# A minibinder against a zinc finger CGNR domain-containing protein

The binder covers a largely helical, arginine-rich surface of a zinc finger CGNR domain-containing protein from Actinomycetes. Acidic residues lie among the arginines, a small hydrophobic patch sits alongside, and loops border the site. The 81-residue minibinder meets this surface mainly with its second and third helices.

Target sequence: MVNGVRGREVEVLLALLNSSPMVDGQPTDALRGAGAEGWLRAQGIPGSVRSAREVRDAIALVVRGMAPADSLQRYLAAVRRVPVLTADGEVEWRTTGGGVGAHLVLAWSGLRDRIRPCENDTECRLFLLDRSKANARRWCSMSTCGNRLKARRHHQRIKSAEE

Starting binder: PPPPLKEQIRTMRILRDRQRAKIAGGRGNEEAPADLLQIEAFLASLERIDREGTKLTPRQRFDLDMQFQDIMDEIEPAVMA

This is the structural model for those sequences.
Amino acid sequence: MVNGVRGREVEVLLALLNSSPMVDGQPTDALRGAGAEGWLRAQGIPGSVRSAREVRDAIALVVRGMAPADSLQRYLAAVRRVPVLTADGEVEWRTTGGGVGAHLVLAWSGLRDRIRPCENDTECRLFLLDRSKANARRWCSMSTCGNRLKARRHHQRIKSAEE
Amino acid sequence: PPPPLKEQIRTMRILRDRQRAKIAGGRGNEEAPADLLQIEAFLASLERIDREGTKLTPRQRFDLDMQFQDIMDEIEPAVMA
Repeated sequence: MVNGVRGREVEVLLALLNSSPMVDGQPTDALRGAGAEGWLRAQGIPGSVRSAREVRDAIALVVRGMAPADSLQRYLAAVRRVPVLTADGEVEWRTTGGGVGAHLVLAWSGLRDRIRPCENDTECRLFLLDRSKANARRWCSMSTCGNRLKARRHHQRIKSAEE
Repeated sequence: PPPPLKEQIRTMRILRDRQRAKIAGGRGNEEAPADLLQIEAFLASLERIDREGTKLTPRQRFDLDMQFQDIMDEIEPAVMA
């Protein structure tokens, strides 16, 4: 459980957001081409490849600051909160209705202060989930993007000094 | 090369208006209401970016261009039919 979001929902959301990485300097997308349905089924995501790509890209725009959060409202149209009485006499409020898009948007909302795009915005399309207390992580990984940006910053300092 | 932002906006407005007219006239297919919502949400994002003068990184520009192309590939044929 991360910020009240179940571990499986966290895994699915992040896998979906990270399904279009840069590989060898080229953009890729697991939700395009002949393998897309197989990839989607392997993640356990119901519905069509097109609908999954659409909701992924809508959430990605919000996380990247290119759309407001309420642009995702359409995914929640059928969502309801209903009280369910437990055998112990407690009321549990359960979310019902909506499809996989609703679940993803709700999971994103619960994690929204911890999901960020990698700061290597020229070479990397990945999103990070920061589980640390400091909540200040900047890159998808140090071994991938953190070290690359340190090397590039050093090179650009050298290049600027030569000009 | 993908069209510039203002041309993308103009294209999305045409698709939105035509889809609205098809739905109002009873000529939309079963996907037409969901397709309209997708067009409207994407158009709102483009219009906000243009209005606010947001400087897009190359990655952000590429991501918008891919979403534009998805709508042109997957929605536009039914709207224009």

All structures and effects on binding here are a prediction model's plausible guesses, not measurements. Each mutant is made from the current lead, the best design so far, and every edit is to the binder.

## The charged faces of helices 2 and 3

The first mutant combines Q38D and R59Y. Q38, on helix 2, rests against target E54. R59, near the start of helix 3, lies against target D121 and R125, hydrogen-bonds to the backbone of target C124 and sits close to the like charge of target R64. Once this variant is adopted, the binder is predicted to bind far more loosely, so the starting design remains the current lead. The mutant cannot be placed reliably on the target. An aspartate beside target E54 may be repelled, but the effects of the two edits cannot be separated.

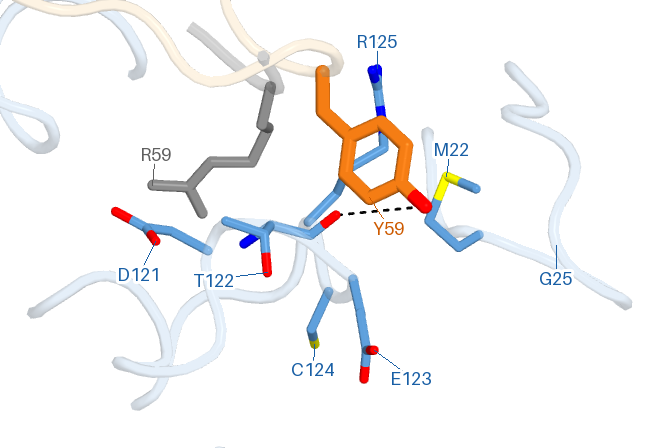
R59Y is shown with target M22, G25 and D121 through R125, with the old side chain gray, the new one orange and target residues blue. These views use one predicted model apiece and draw its polar contacts as dashes; the discussion ignores those that don't recur across predictions.

D70T replaces a helix 3 aspartate that forms salt bridges with target R32 and R53 while lying near the acidic target D57. Its predicted binding is on par with that of the current lead, and the edit is not kept. T70 only grazes those arginines. Binder D73 picks up a salt bridge to target R32, while binder E74 loses its bridge to target R50. Lost attraction may be offset by the new bridge and by less repulsion from target D57.

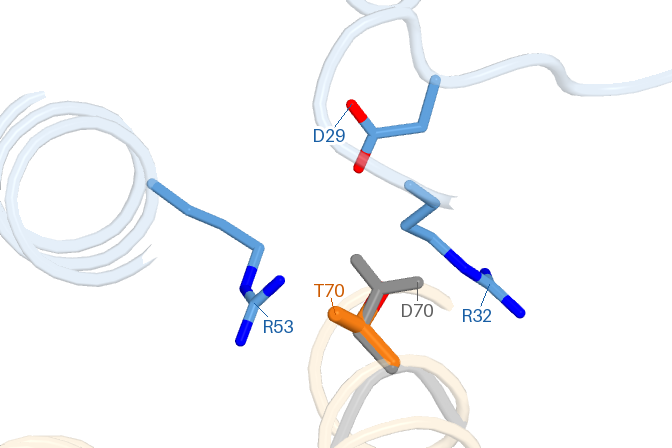
D70T is shown with target D29, R32 and R53, the old binder laid onto the new pose.

The next mutant pairs E31D with F62R. E31, on helix 2, scarcely reaches target R50, and F62, on helix 3, lies against target P27 and R125. Computationally, this binder binds comparably to the current lead, which stays. D31 forms a salt bridge with target R50, and R62 trades the ring's packing for a hydrogen bond to the backbone of target D121. Binder D70 loses its bridge to target R53, so gains and losses plausibly cancel.

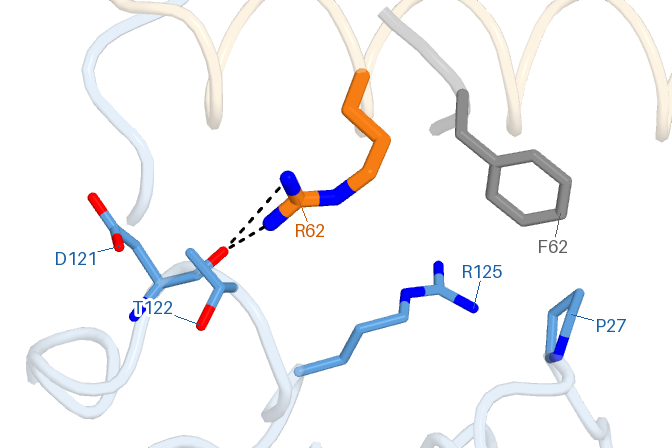
F62R is shown beside target P27, D121, T122 and R125.

Q38R puts a positive charge where the helix 2 glutamine touches target E54. With Q38R, the binder is expected to bind just as before, and the edit is dropped. R38 makes a salt bridge with target E54 but also approaches target R50, whose repulsion may cancel the benefit.

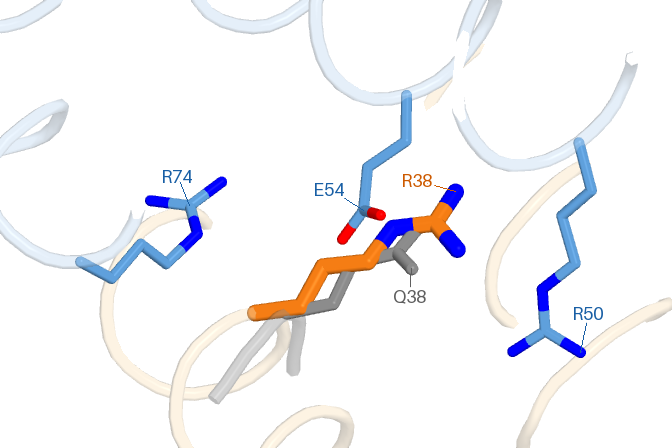
Q38R is shown with target R50, E54 and R74.

## Helix 3 and the target loops

M66Q changes a methionine in the middle of helix 3 that leans on target R32. Set against the current lead, the variant is a stronger predicted binder, and M66Q is carried forward. Q66 leans on the same arginine, so the contacts do not explain the gain. A polar amide may simply suit these charged surroundings better.

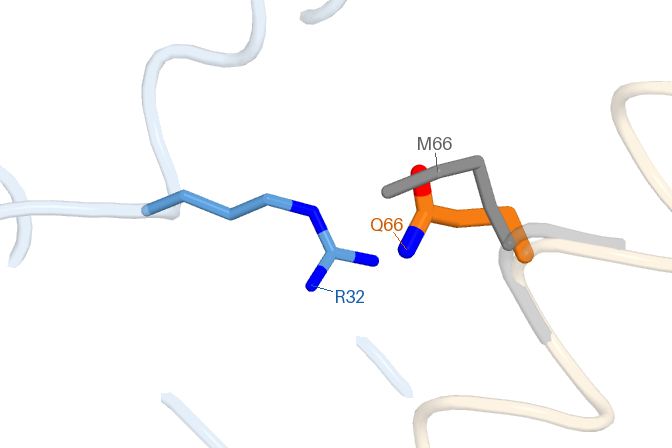
M66Q is shown next to target R32.

R59Y now comes with F62A. In the current lead, R59 touches target M22 and the like-charged target R125, and hydrogen-bonds to the backbone of target D121 and T122. F62 covers target P27 and R125. Once both edits are adopted, the modelled binder binds more tightly, and it becomes the current lead. Y59 lies along target M22, T122 and E123, while A62 has no lasting contact. Removing a positive charge beside target R125 may help, as may removing bulk at binder position 62, but neither edit is tested alone.

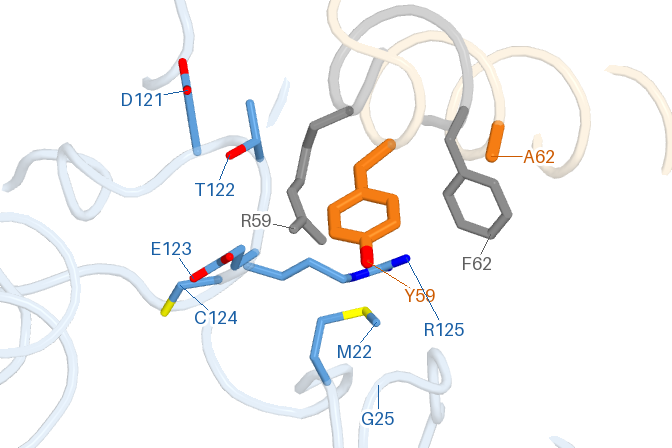
R59Y and F62A are shown with target M22, G25 and D121 through R125.

## The arginine-rich patches

L37E and D70Q are made together. L37, on helix 2, rests on target R74, and D70 still bridges target R32 and R53 near target D57. Predicted binding for this variant is far weaker than that of the current lead, and both edits are discarded. No dependable bound arrangement emerges. Losing the salt bridges of D70, the hydrophobic surface of L37, or both could be responsible.

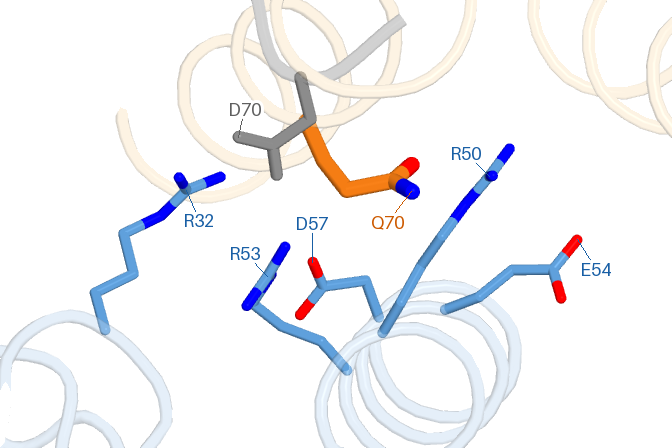
D70Q is shown among target R32, R50, R53, E54 and D57.

D70T is tried alone again, removing the bridges to target R32 and R53 from a binder that now carries Y59, A62 and Q66. Computationally, it binds far less favorably than the current lead and is set aside. The model finds no convincing placement. Because the same edit is neutral in the starting design, the need for these bridges seems to depend on the rest of helix 3.

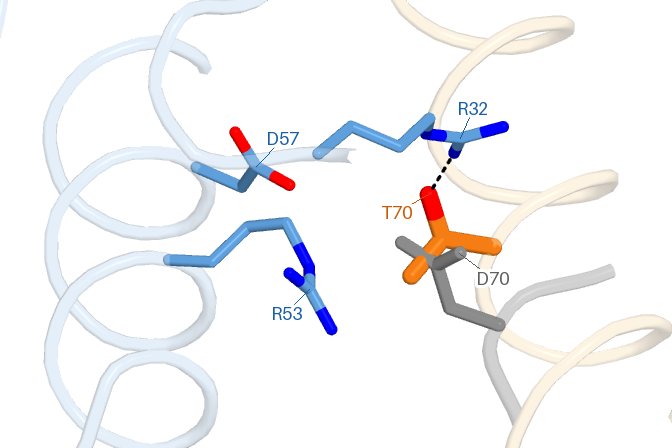
D70T is shown with target R32, R53 and D57.

Another mutant combines Y59A with D70T, changing both the tyrosine on target M22, T122 and E123 and the aspartate paired with target R32 and R53. With these edits, the binder is expected to bind more avidly, and both are carried forward. A59 nestles against target D121 and R125, with a main-chain hydrogen bond to the backbone of target D121. T70 hydrogen-bonds to target R32 and D57. Only Y59A separates this mutant from the previous one, so alanine is much preferred to tyrosine when T70 is present. The small side chain probably lets the helix settle against the target loop in a way that suits threonine farther along.

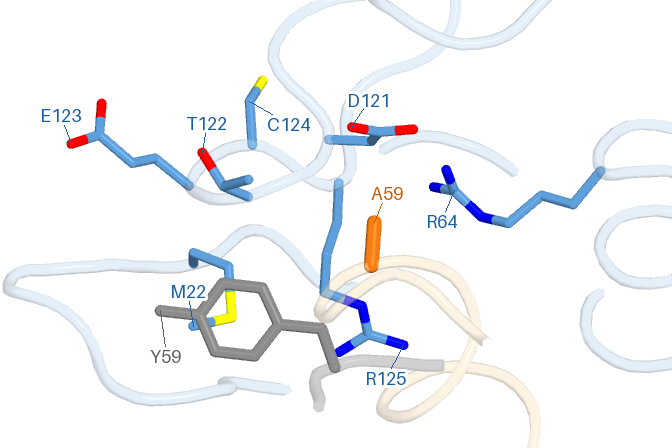
Y59A is shown with target M22, R64 and D121 through R125.

## Around target M66 and D121

T57R alters a binder loop residue touching target D121. Its companion, Q60F, replaces a helix 3 glutamine that contacts target R64 and M66 and hydrogen-bonds to that arginine's backbone. Set against the current lead, the variant is an equivalent predicted binder and is not kept. R57 forms a salt bridge with target D121, and F60 spreads over target R64, M66 and D121. These gains may only repay the lost hydrogen bond.

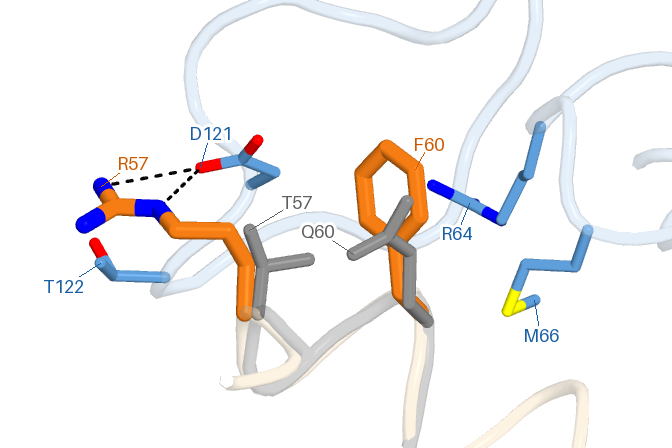
Q60F and T57R are shown with target R64, M66, D121 and T122.

S45Y enlarges a helix 2 serine that just brushes target M66 and A67. Once S45Y is in place, the binder is predicted to bind more loosely, so serine stays. Y45 finds no stable partner, and the binder shifts, separating its D35, Q38 and F42 from target R50, E54 and L61, respectively. The ring is probably too large for the original fit.

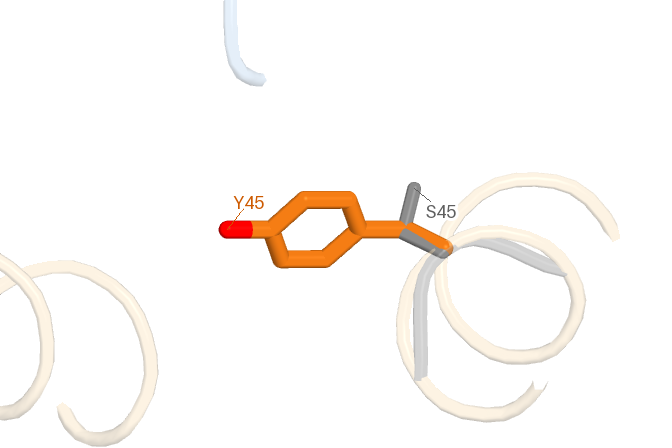
S45Y is shown with the old binder laid onto the new pose and no target residue near enough to draw.

## Helix 3 and the loop before it

Q66F replaces a glutamine that, in the current lead, hydrogen-bonds to target S20, D57 and R125. The computed binding of this variant is weaker than that of the current lead, and Q66 is retained. F66 presses against target S20, P27, D29 and R125, while binder A59 and A62 lose touch with target R125. Nonpolar packing appears to be a poor substitute for the amide's hydrogen bonds.

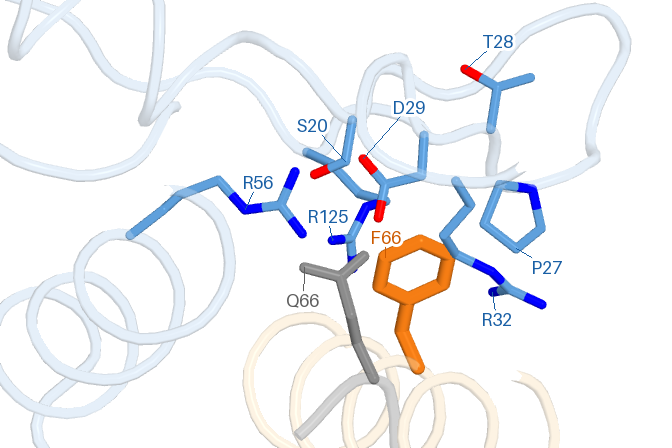
Q66F is shown among target S20, P27, T28, D29, R32, R56 and R125.

T57S removes a methyl group from the loop threonine resting on target D121. Computationally, this binder compares favorably with the current lead and takes its place. S57 keeps the contact and adds a hydrogen bond to target D121. Without the branch, the hydroxyl may turn more easily toward its partner.

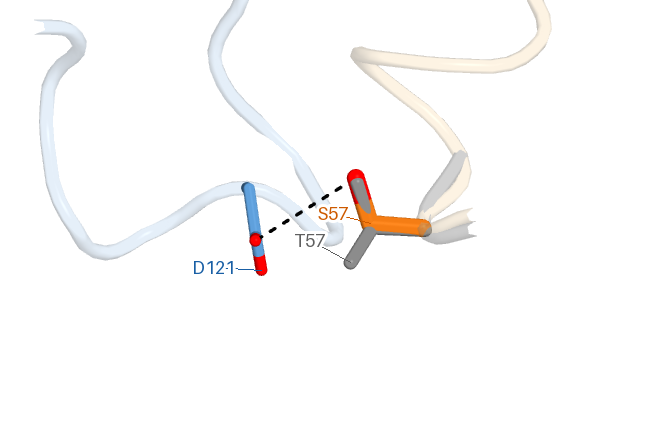
T57S is shown beside target D121.

Q67A shortens a helix 3 glutamine that lies against target D57. With Q67A, the binder is expected to bind far more avidly, and the edit is carried forward. A67 still touches target D57. Binder Q69 now reaches target R32, and binder T70 meets target E54 while giving up its hydrogen bond to target R32. The smaller residue may let the helices sit closer, although these modest contact changes do not fully explain so large a gain.

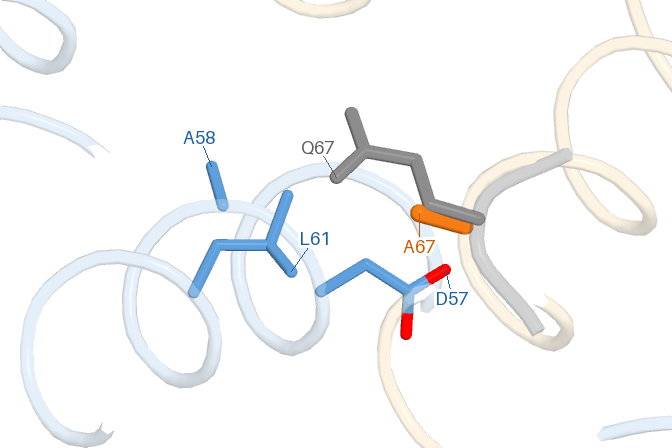
Q67A is shown with target D57, A58 and L61.

Q60I puts a branched hydrophobic residue in place of the glutamine that touches target M66 and hydrogen-bonds to the backbone of target R64. Set against the current lead, it is an equivalent binder in the model, and Q60 stays. I60 loses the hydrogen bond but still lies against both residues, and binder L64 gains contact with target L61. As with phenylalanine here, packing may make up for the missing bond.

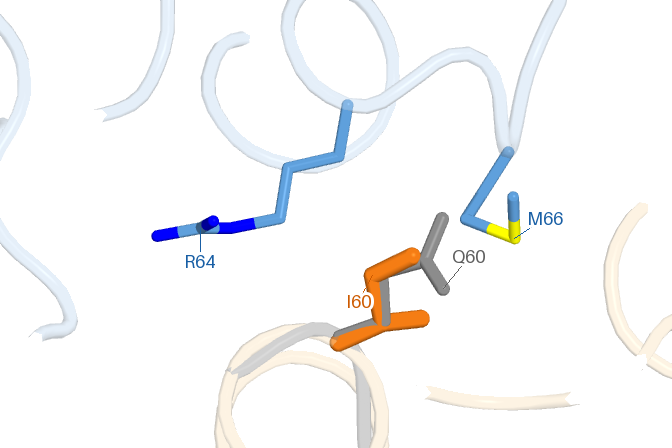
Q60I is shown with target R64 and M66.

A62H and Q66M fall a turn apart on helix 3. A62 touches target R125, while Q66 rests on target R56 and hydrogen-bonds to target S20, D57 and R125. Once this variant is adopted, predicted binding is looser, so neither edit is kept. H62 stays against target R125, and the new methionine contacts target S20 and R56 without the hydrogen bonds. Their loss is a likely cause, consistent with the other mutants at this position, but the larger histidine may contribute.

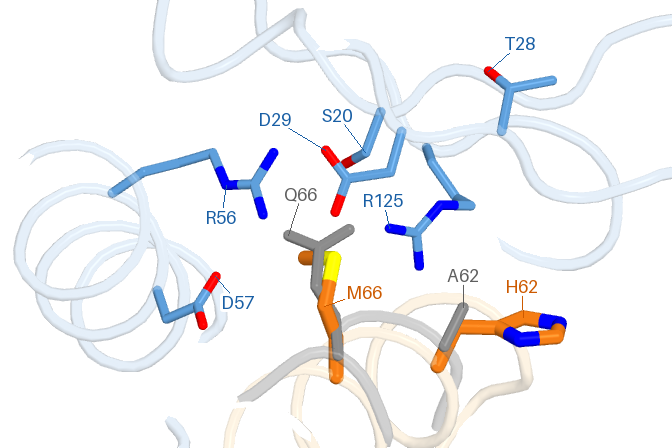
Q66M and A62H are shown with target S20, T28, D29, R56, D57 and R125.

E74D shortens a glutamate toward the end of helix 3 that forms a salt bridge with target R53 and meets target R50 through packing and a backbone hydrogen bond. Its modelled binding is on par with that of the current lead, and E74 is retained. D74 lacks the hydrogen bond but keeps the packing and the salt bridge, suggesting that side-chain length matters little between these acids.

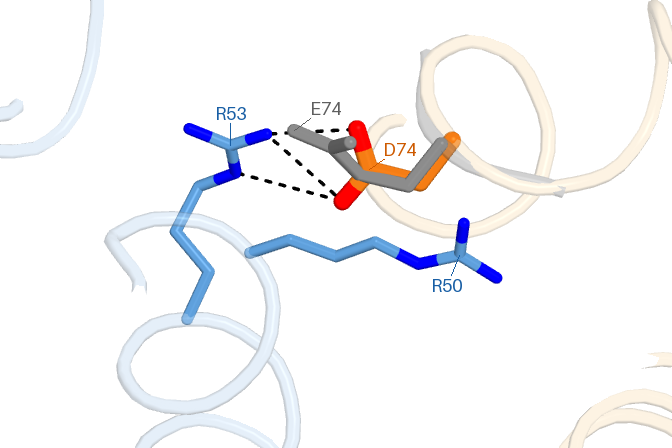
E74D is shown with target R50 and R53.

## The whole interface

The best design overall carries T57S, R59A, F62A, M66Q, Q67A and D70T. It is predicted to bind far more strongly than the start, with a confidently modelled interface.

Final binder: PPPPLKEQIRTMRILRDRQRAKIAGGRGNEEAPADLLQIEAFLASLERIDREGTKLSPAQRADLDQAFQTIMDEIEPAVMA

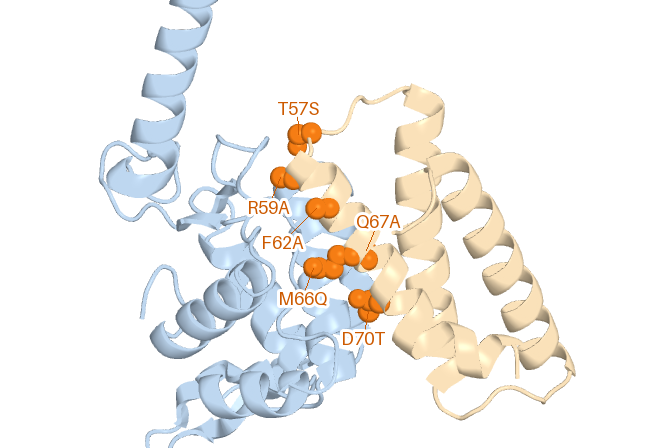
The final complex is shown with the target pale blue, the binder pale orange and side chains that differ from the start as orange spheres.

The predictions favor a binder whose helix 3 presents small side chains to the target: alanine at 67 against target D57, and alanine at 59 against target D121 and R125. Alanine at 62 fits this pattern, though its own contribution is not isolated. They also favor well-placed polar groups, with serine at 57 for target D121 and glutamine at 66 for target S20, D57 and R125. Threonine at 70 is favored together with A59.

Acidic binder residues meet the target's arginines in the final model: D63 pairs with target R64 and R125, D73 with target R32 and R53, E74 with target R53, and E31 and D35 with target R50. Binder F42 and I49 cover the hydrophobic target L61 and M66. Binder position 60 tolerates hydrophobic residues, 38 tolerates arginine, and 74 accepts either acid.

The predictions disfavor a bulky ring at binder position 45, hydrophobic side chains at 66, and removing the charge at 70 while tyrosine occupies 59. New acids at 37 and 38 also warrant caution, although each appears only alongside another edit.